Sequence changes in a nanobody designed against a gammaproteobacterial endoribonuclease

The target was an endoribonuclease from Gammaproteobacteria: MSSHLVMQNIEALTSPGGHYSHVVTANNMSFISGLLPLDKNGVPLTDKPIEFQINQVLENLNACLIGIKAQKTDIAQVKMYITDINEWPVVNELYAKWIGEHKPARLVAGVKELHFGSKIEIEAMVIKEQTL

The starting nanobody, numbered sequentially along its chain, was: EVQLVESGGGLVQPGGSLRLSCAASGFDFDSHFMSWVRQAPGKGLEWVATITFTGAYTDYVDSVKGRFTISRDNAKKSLYLQMNSLRAEDTAVYYCAKGTYTSGYFDSRGQGTLVTVSS

Folding the sequences together gives this model.
Amino acid sequence: MSSHLVMQNIEALTSPGGHYSHVVTANNMSFISGLLPLDKNGVPLTDKPIEFQINQVLENLNACLIGIKAQKTDIAQVKMYITDINEWPVVNELYAKWIGEHKPARLVAGVKELHFGSKIEIEAMVIKEQTL
Amino acid sequence: EVQLVESGGGLVQPGGSLRLSCAASGFDFDSHFMSWVRQAPGKGLEWVATITFTGAYTDYVDSVKGRFTISRDNAKKSLYLQMNSLRAEDTAVYYCAKGTYTSGYFDSRGQGTLVTVSS
């Protein structure tokens, strides 16, 4: 019944395994669901060190940006959840190289556990310029 | 479109060395895992090595560990495989691939470069 929310799934990602959409858009604002280190076939990299897991999560985020025709510079907020906060330095190094000079609002939190035994999960908000 | 072009294969004696190169275009090379995979005559694809998008972290199949080195140059959009101490069982067509080792799906790979290790 809601006509103001556009719910979409990103073809380049594995289909949602639960009751959610990859992206929900209202006007020029897009809310990207938490991304786990799952490859295109839904196979988790959870037996690999954090640097491989964040690589996969950032590839998944890039796929979402492509699917909604947005740029990295359209990211307004990034929230990162890490099961071992002592791994933050390597996460920050890799994230910083991925995002470049763009500095969105950011949260980093240590959490007890993530789905599939993942070491990291990232969610993002994207704001695009409106095209009339 | 994704394009991957491998080069540097050839005939080499056991114990020899080769360096493979792969030129990439048509995608954001700097944001992706890259891998080398190989196919020996009459065999399926075997994952060889994977490197993270910065080049800082690598992983290898056990049979090549200590002998092969994967590397990348993001400025040149190029992937490399240094192969030392080559053995007959390394004879294969080597492919540069966009993707990670846990996927049975490599949605983009090149035409391959033949490495023959022959005594």

All structures and binding effects described here were predicted by computation, and none was measured experimentally.

The first variant carried F53L in CDR2. Binder Phe53 lay against target Asn55, Leu58, Leu94, Lys97 and Trp98, with a backbone hydrogen bond to Asn55. Predicted binding was greatly reduced, and the starting design remained the parent sequence. The variant could not be placed reliably on the target; leucine probably filled this largely nonpolar site between helices less well than the aromatic ring.

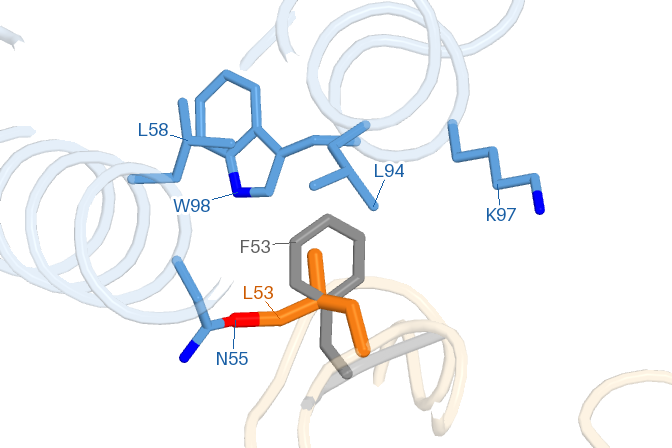
F53L is shown with target Asn55, Leu58, Leu94, Lys97 and Trp98, with the old side chain gray, the new one orange and target residues blue. Only one of the repeated predictions is pictured each time, with dashes for its possible hydrogen bonds; the text goes by what most predictions agree on, which may be fewer bonds.

In CDR1, F33Y added a hydroxyl to binder Phe33, which touched target Leu45, Asn55, Gln56 and Glu59 and made a backbone hydrogen bond to Glu59. Computed binding went down sharply. No dependable arrangement of the complex emerged, suggesting little room for a longer ring with a polar tip.

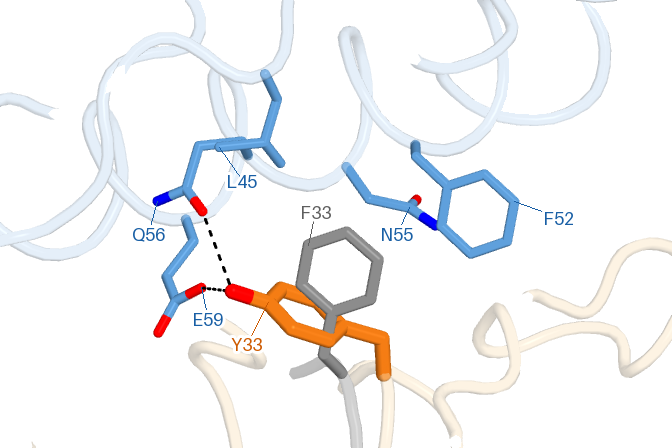
F33Y is shown with target Leu45, Phe52, Asn55, Gln56 and Glu59.

The change A56K replaced binder Ala56, a CDR2 residue with no consistent target contact. Predicted binding was improved, and this variant became the parent sequence. Lys56 rested against target Glu93 and formed a salt bridge with it, while binder Thr52 gained contact with target Glu51 and binder Phe53 lost target Leu58. Pairing a long, positive side chain with an acidic residue on a helix was the likely benefit.

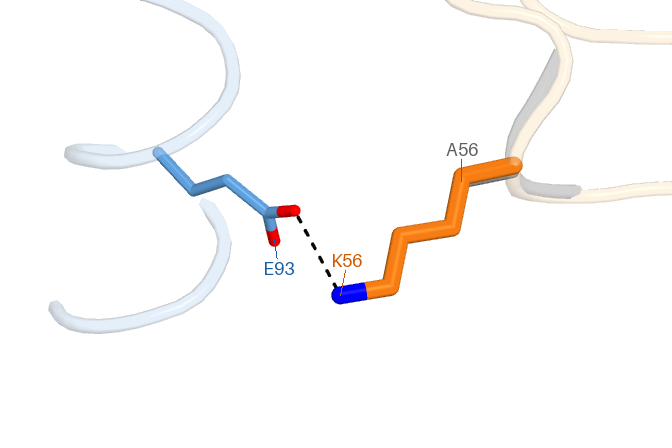
A56K is shown beside target Glu93.

Y101W enlarged binder Tyr101 in CDR3, whose ring met target Lys48 and Phe52. Computed binding went down, so tyrosine was retained. Trp101 kept no regular contact with the target, perhaps because its wider ring system could not settle where tyrosine had.

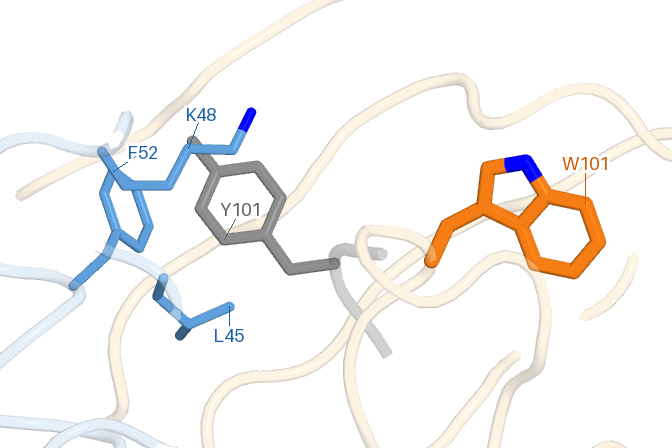
Y101W is shown with target Leu45, Lys48 and Phe52.

F53W put a larger aromatic residue at binder Phe53, which in the parent sequence touched target Asn55, Leu94, Lys97 and Trp98. The result was a large reduction in predicted binding, with no trustworthy model of the complex. Taken with the leucine variant, this suggested that the site selected for the size and shape of phenylalanine, beyond hydrophobicity alone.

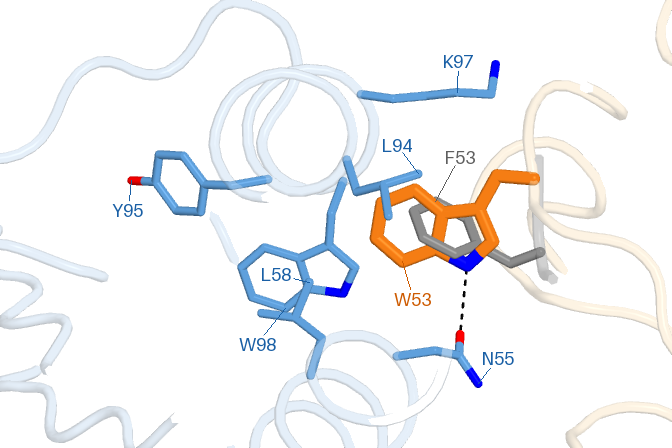
F53W is shown among target Asn55, Leu58, Leu94, Tyr95, Lys97 and Trp98.

Binder Thr50, a CDR2 residue in contact with target Phe52, was replaced in T50W. Predicted binding was strongly reduced, and the change was dropped. The nanobody's placement became uncertain. Several binder residues already surrounded Phe52, so a tryptophan may have had no space.

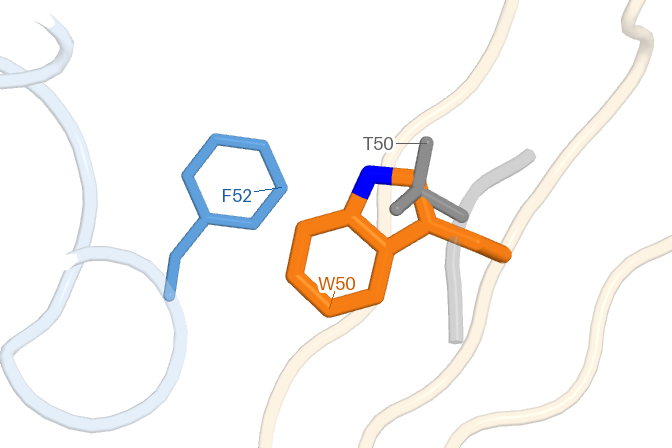
T50W is shown beside target Phe52.

D28R reversed the charge of binder Asp28 in CDR1, which had no persistent target contact. Computed binding fell steeply. Arg28 lay near target Lys72, and repulsion between these positive charges was a plausible cause. Elsewhere, binder Phe53 regained target Leu58, but binder Thr52 lost target Glu51 and binder Tyr57 lost a hydrogen bond to target Glu93.

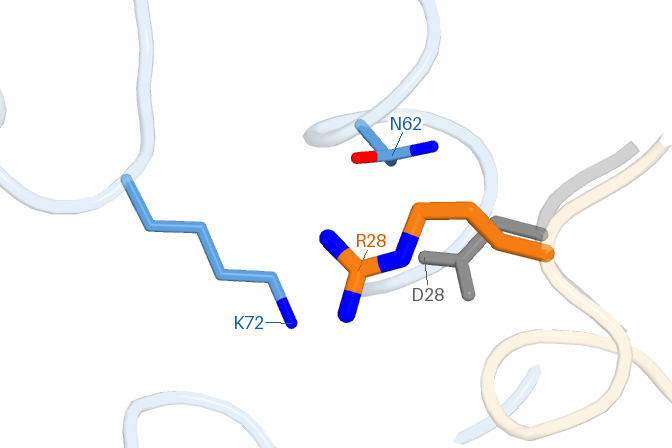
D28R is shown with target Asn62 and Lys72.

With Y101H, a smaller, more polar ring replaced the binder tyrosine that leaned on target Lys48 and Phe52. Predicted binding was much reduced. His101 made only a backbone hydrogen bond to target Lys40, and binder Lys56 no longer packed against target Glu93. Neither histidine nor tryptophan reproduced the packing of tyrosine, which probably accounted for both losses.

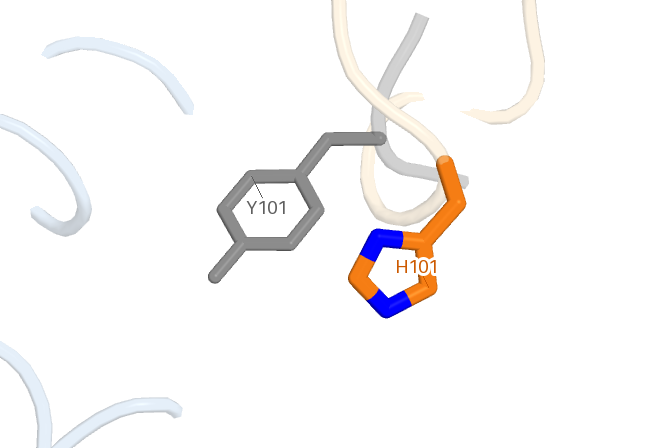
Y101H is shown with the earlier binder laid onto the variant's pose and no target residue near enough to draw.

F33R introduced a positive charge at binder Phe33, next to target Leu45, Asn55, Gln56 and Glu59. Computed binding went down by a wide margin. Arg33 formed a salt bridge with Glu59 and a hydrogen bond to Gln56 and kept the backbone bond, but lost Leu45 and Asn55. Binder Tyr105 gained target Asn41, and binder Thr52 lost target Glu51. The new polar bonds may not have repaid the cost of fitting a long, charged side chain into a confined space.

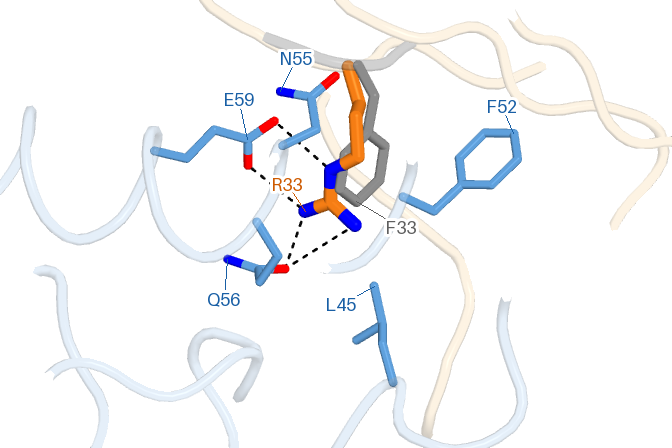
F33R is shown with target Leu45, Phe52, Asn55, Gln56 and Glu59.

K56L exchanged binder Lys56, the salt-bridge partner of target Glu93, for a nonpolar residue. Predicted binding was reduced, and lysine stayed. Leu56 only grazed Glu93, while binder Phe53 recovered target Leu58 and binder Thr52 parted from target Glu51. Since neither alanine nor leucine matched lysine, charge pairing appeared to matter more here than added bulk.

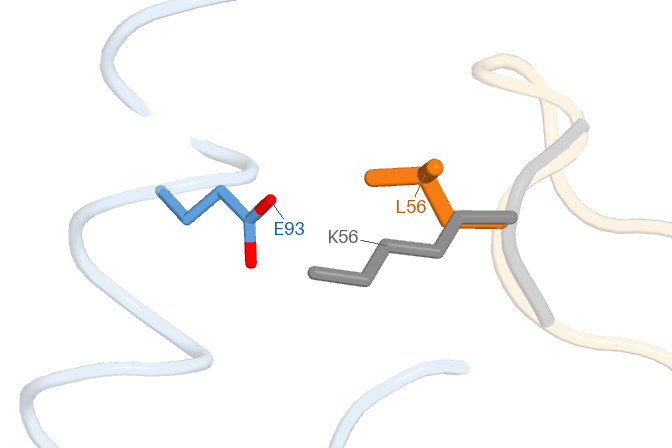
K56L is shown beside target Glu93.

The neighbouring binder residue, Tyr57, covered target Glu51, Val90 and Leu94 and hydrogen-bonded to Glu93. Changing it in Y57K greatly reduced predicted binding. Lys57 formed a salt bridge with Glu51 and touched target Phe52, but the nanobody shifted. Binder Phe33 moved from target Leu45 and Gln56 to Glu51 and Leu94, binder His32 left target Glu59, and binder Asp59 reached target Lys48. The tyrosine therefore seemed to help set the orientation of the whole binder.

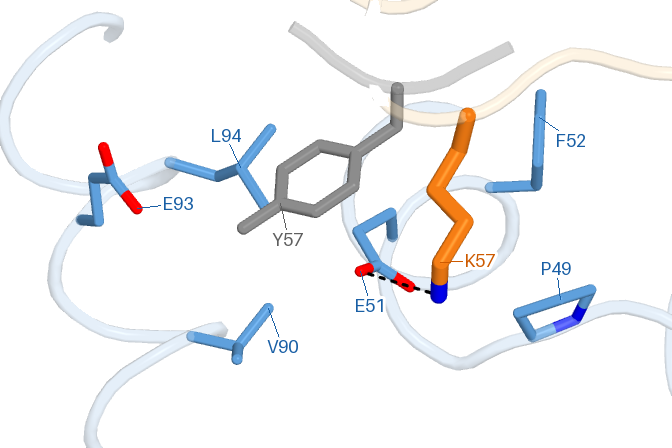
Y57K is shown with target Pro49, Glu51, Phe52, Val90, Glu93 and Leu94.

H32Y altered binder His32 in CDR1, which sat against target Glu59. Predicted binding was essentially unchanged, and the parent sequence was kept. Tyr32 made the same contact, and binder Thr102 picked up target Leu45. Either ring apparently served at this position.

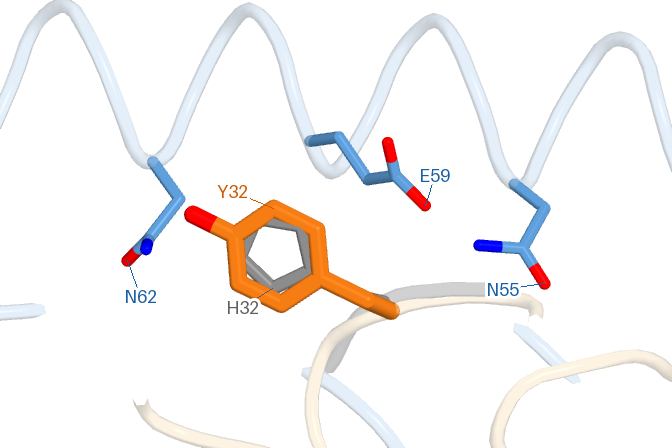
H32Y is shown with target Asn55, Glu59 and Asn62.

In T52K, lysine replaced binder Thr52, a CDR2 residue touching target Glu51 and Phe52. Computed binding dropped sharply, and the complex had no well-defined geometry. Although an acidic partner was nearby, the position was probably too enclosed for a long, charged side chain.

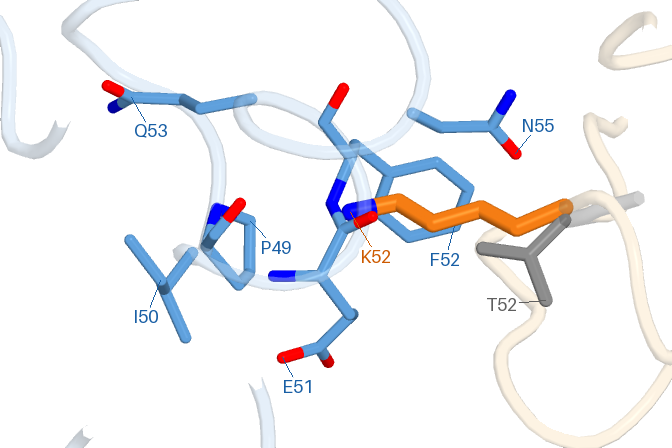
T52K is shown laid onto the parent's pose, with target Pro49, Ile50, Glu51, Phe52, Gln53 and Asn55.

T102R changed binder Thr102 in CDR3, which hydrogen-bonded to target Asp39 and contacted Val43. This variant had reduced predicted binding and was set aside. Arg102 gave up both contacts for a salt bridge with target Asp47. That pairing, at the end of a flexible side chain, was presumably worth less than the close fit of threonine against the target loop.

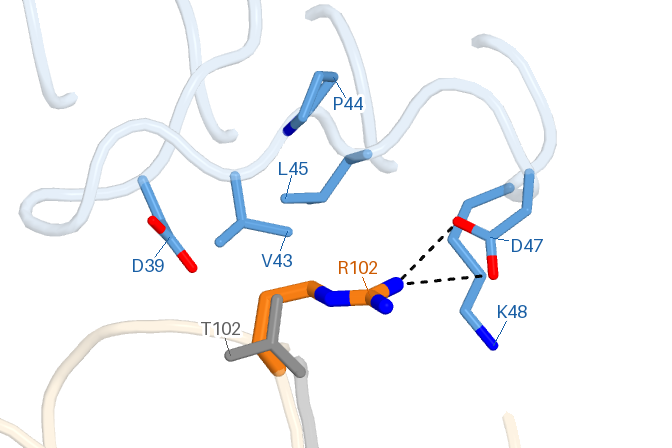
T102R is shown with target Asp39, Val43, Pro44, Leu45, Asp47 and Lys48.

G99D added an acidic side chain at binder Gly99, a CDR3 residue without a lasting target contact. Predicted binding was severely reduced, and no reliable placement was obtained. The contacts did not explain this. Aspartate may have disturbed the shape of the loop or been repelled by target Glu59.

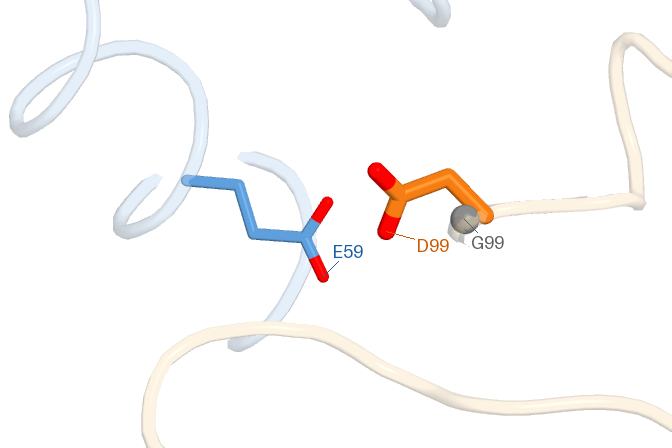
G99D is shown laid onto the parent's pose, near target Glu59.

F33G removed the side chain of binder Phe33, which contacted target Leu45, Asn55, Gln56 and Glu59. Computed binding went up, and the variant, which also carried A56K, became the parent sequence. Gly33 retained only the backbone hydrogen bond to Glu59. Binder Thr52 moved from target Glu51 to Asn55, binder Phe53 traded packing against target Asn55 for Leu58, and binder Thr100 gained target Phe52. Removing the ring may have relieved crowding and let adjacent loops settle, consistent with the poor showing of tyrosine and arginine here.

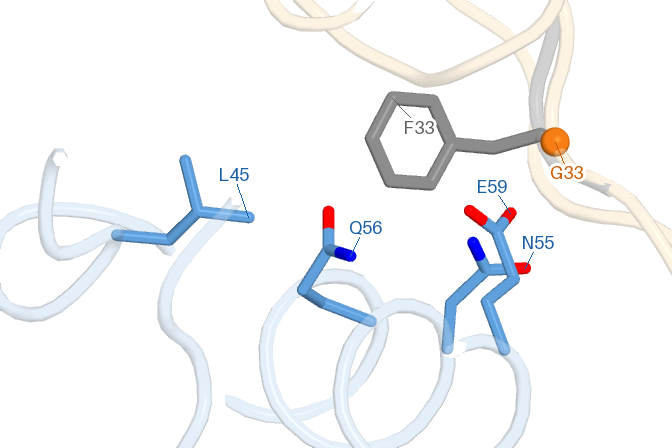
F33G is shown with target Leu45, Asn55, Gln56 and Glu59.

T100V swapped a hydroxyl for a methyl group on binder Thr100, the CDR3 residue now resting on target Phe52. There was no appreciable change in predicted binding, and threonine was retained. Val100 kept the contact, although binder Ser103 lost target Asp39. The shared branched shape seemed to matter more than the hydroxyl.

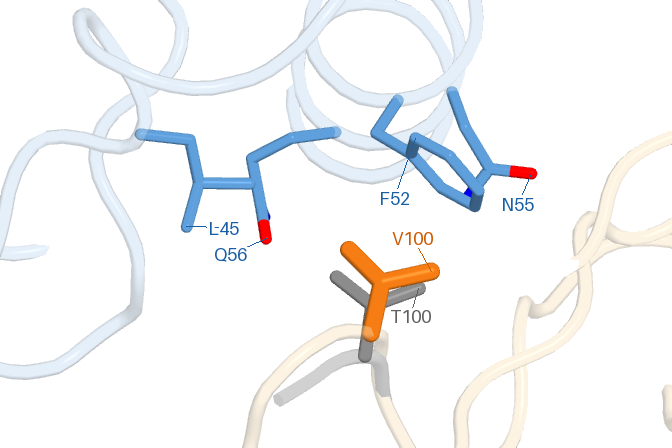
T100V is shown with target Leu45, Phe52, Asn55 and Gln56.

D107R reversed the charge of binder Asp107 in CDR3, which lay against target Lys40. Computed binding went down. Arg107 had no stable contact with the target, probably because a positive side chain forfeited the attraction between aspartate and lysine.

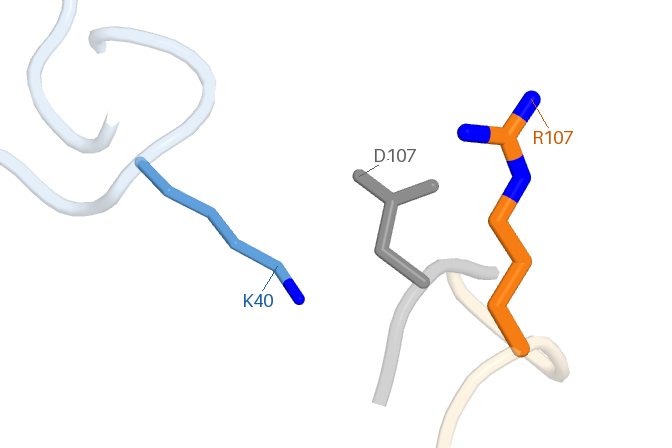
D107R is shown beside target Lys40.

The best design overall was F33G+A56K, with a confidently modelled interface and predicted binding greatly improved over the start. Its sequence was: EVQLVESGGGLVQPGGSLRLSCAASGFDFDSHGMSWVRQAPGKGLEWVATITFTGKYTDYVDSVKGRFTISRDNAKKSLYLQMNSLRAEDTAVYYCAKGTYTSGYFDSRGQGTLVTVSS

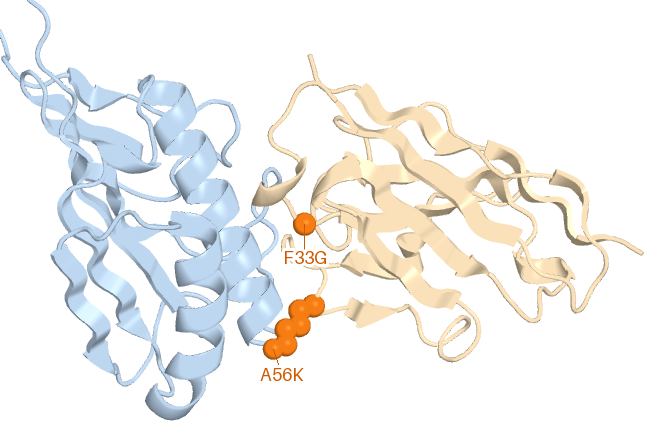
The whole final complex is shown with the target pale blue, the binder pale orange and side chains that differ from the start as orange spheres.

Overall, the predictions favored an interface centred on CDR2 and the target's helices. Binder position 53 preferred phenylalanine, against target Leu58, Leu94, Lys97 and Trp98. Tyrosine was favored at binder position 57, spanning target Glu51, Phe52, Glu93 and Leu94, and at position 101, against target Lys48 and Phe52. Compact binder residues at 50, 52 and 100, together with Asp59, also surrounded target Phe52. Glycine did best of the residues tried at binder position 33, where a backbone hydrogen bond to target Glu59 sufficed. The favored polar pairings were binder Lys56 with target Glu93 and binder Asp107 with target Lys40, and threonine was preferred to arginine at binder position 102. Tyrosine at 32 and valine at 100 were tolerated without gain.

The predictions disfavored bulky or long side chains at binder positions 33, 50 and 52, the tested replacements of the rings at 53, 57 and 101, aspartate at 99, and positive charge near target Lys40 or Lys72. An added salt bridge improved predicted binding where the old residue had no contacts to lose, but did not compensate wherever existing packing was given up.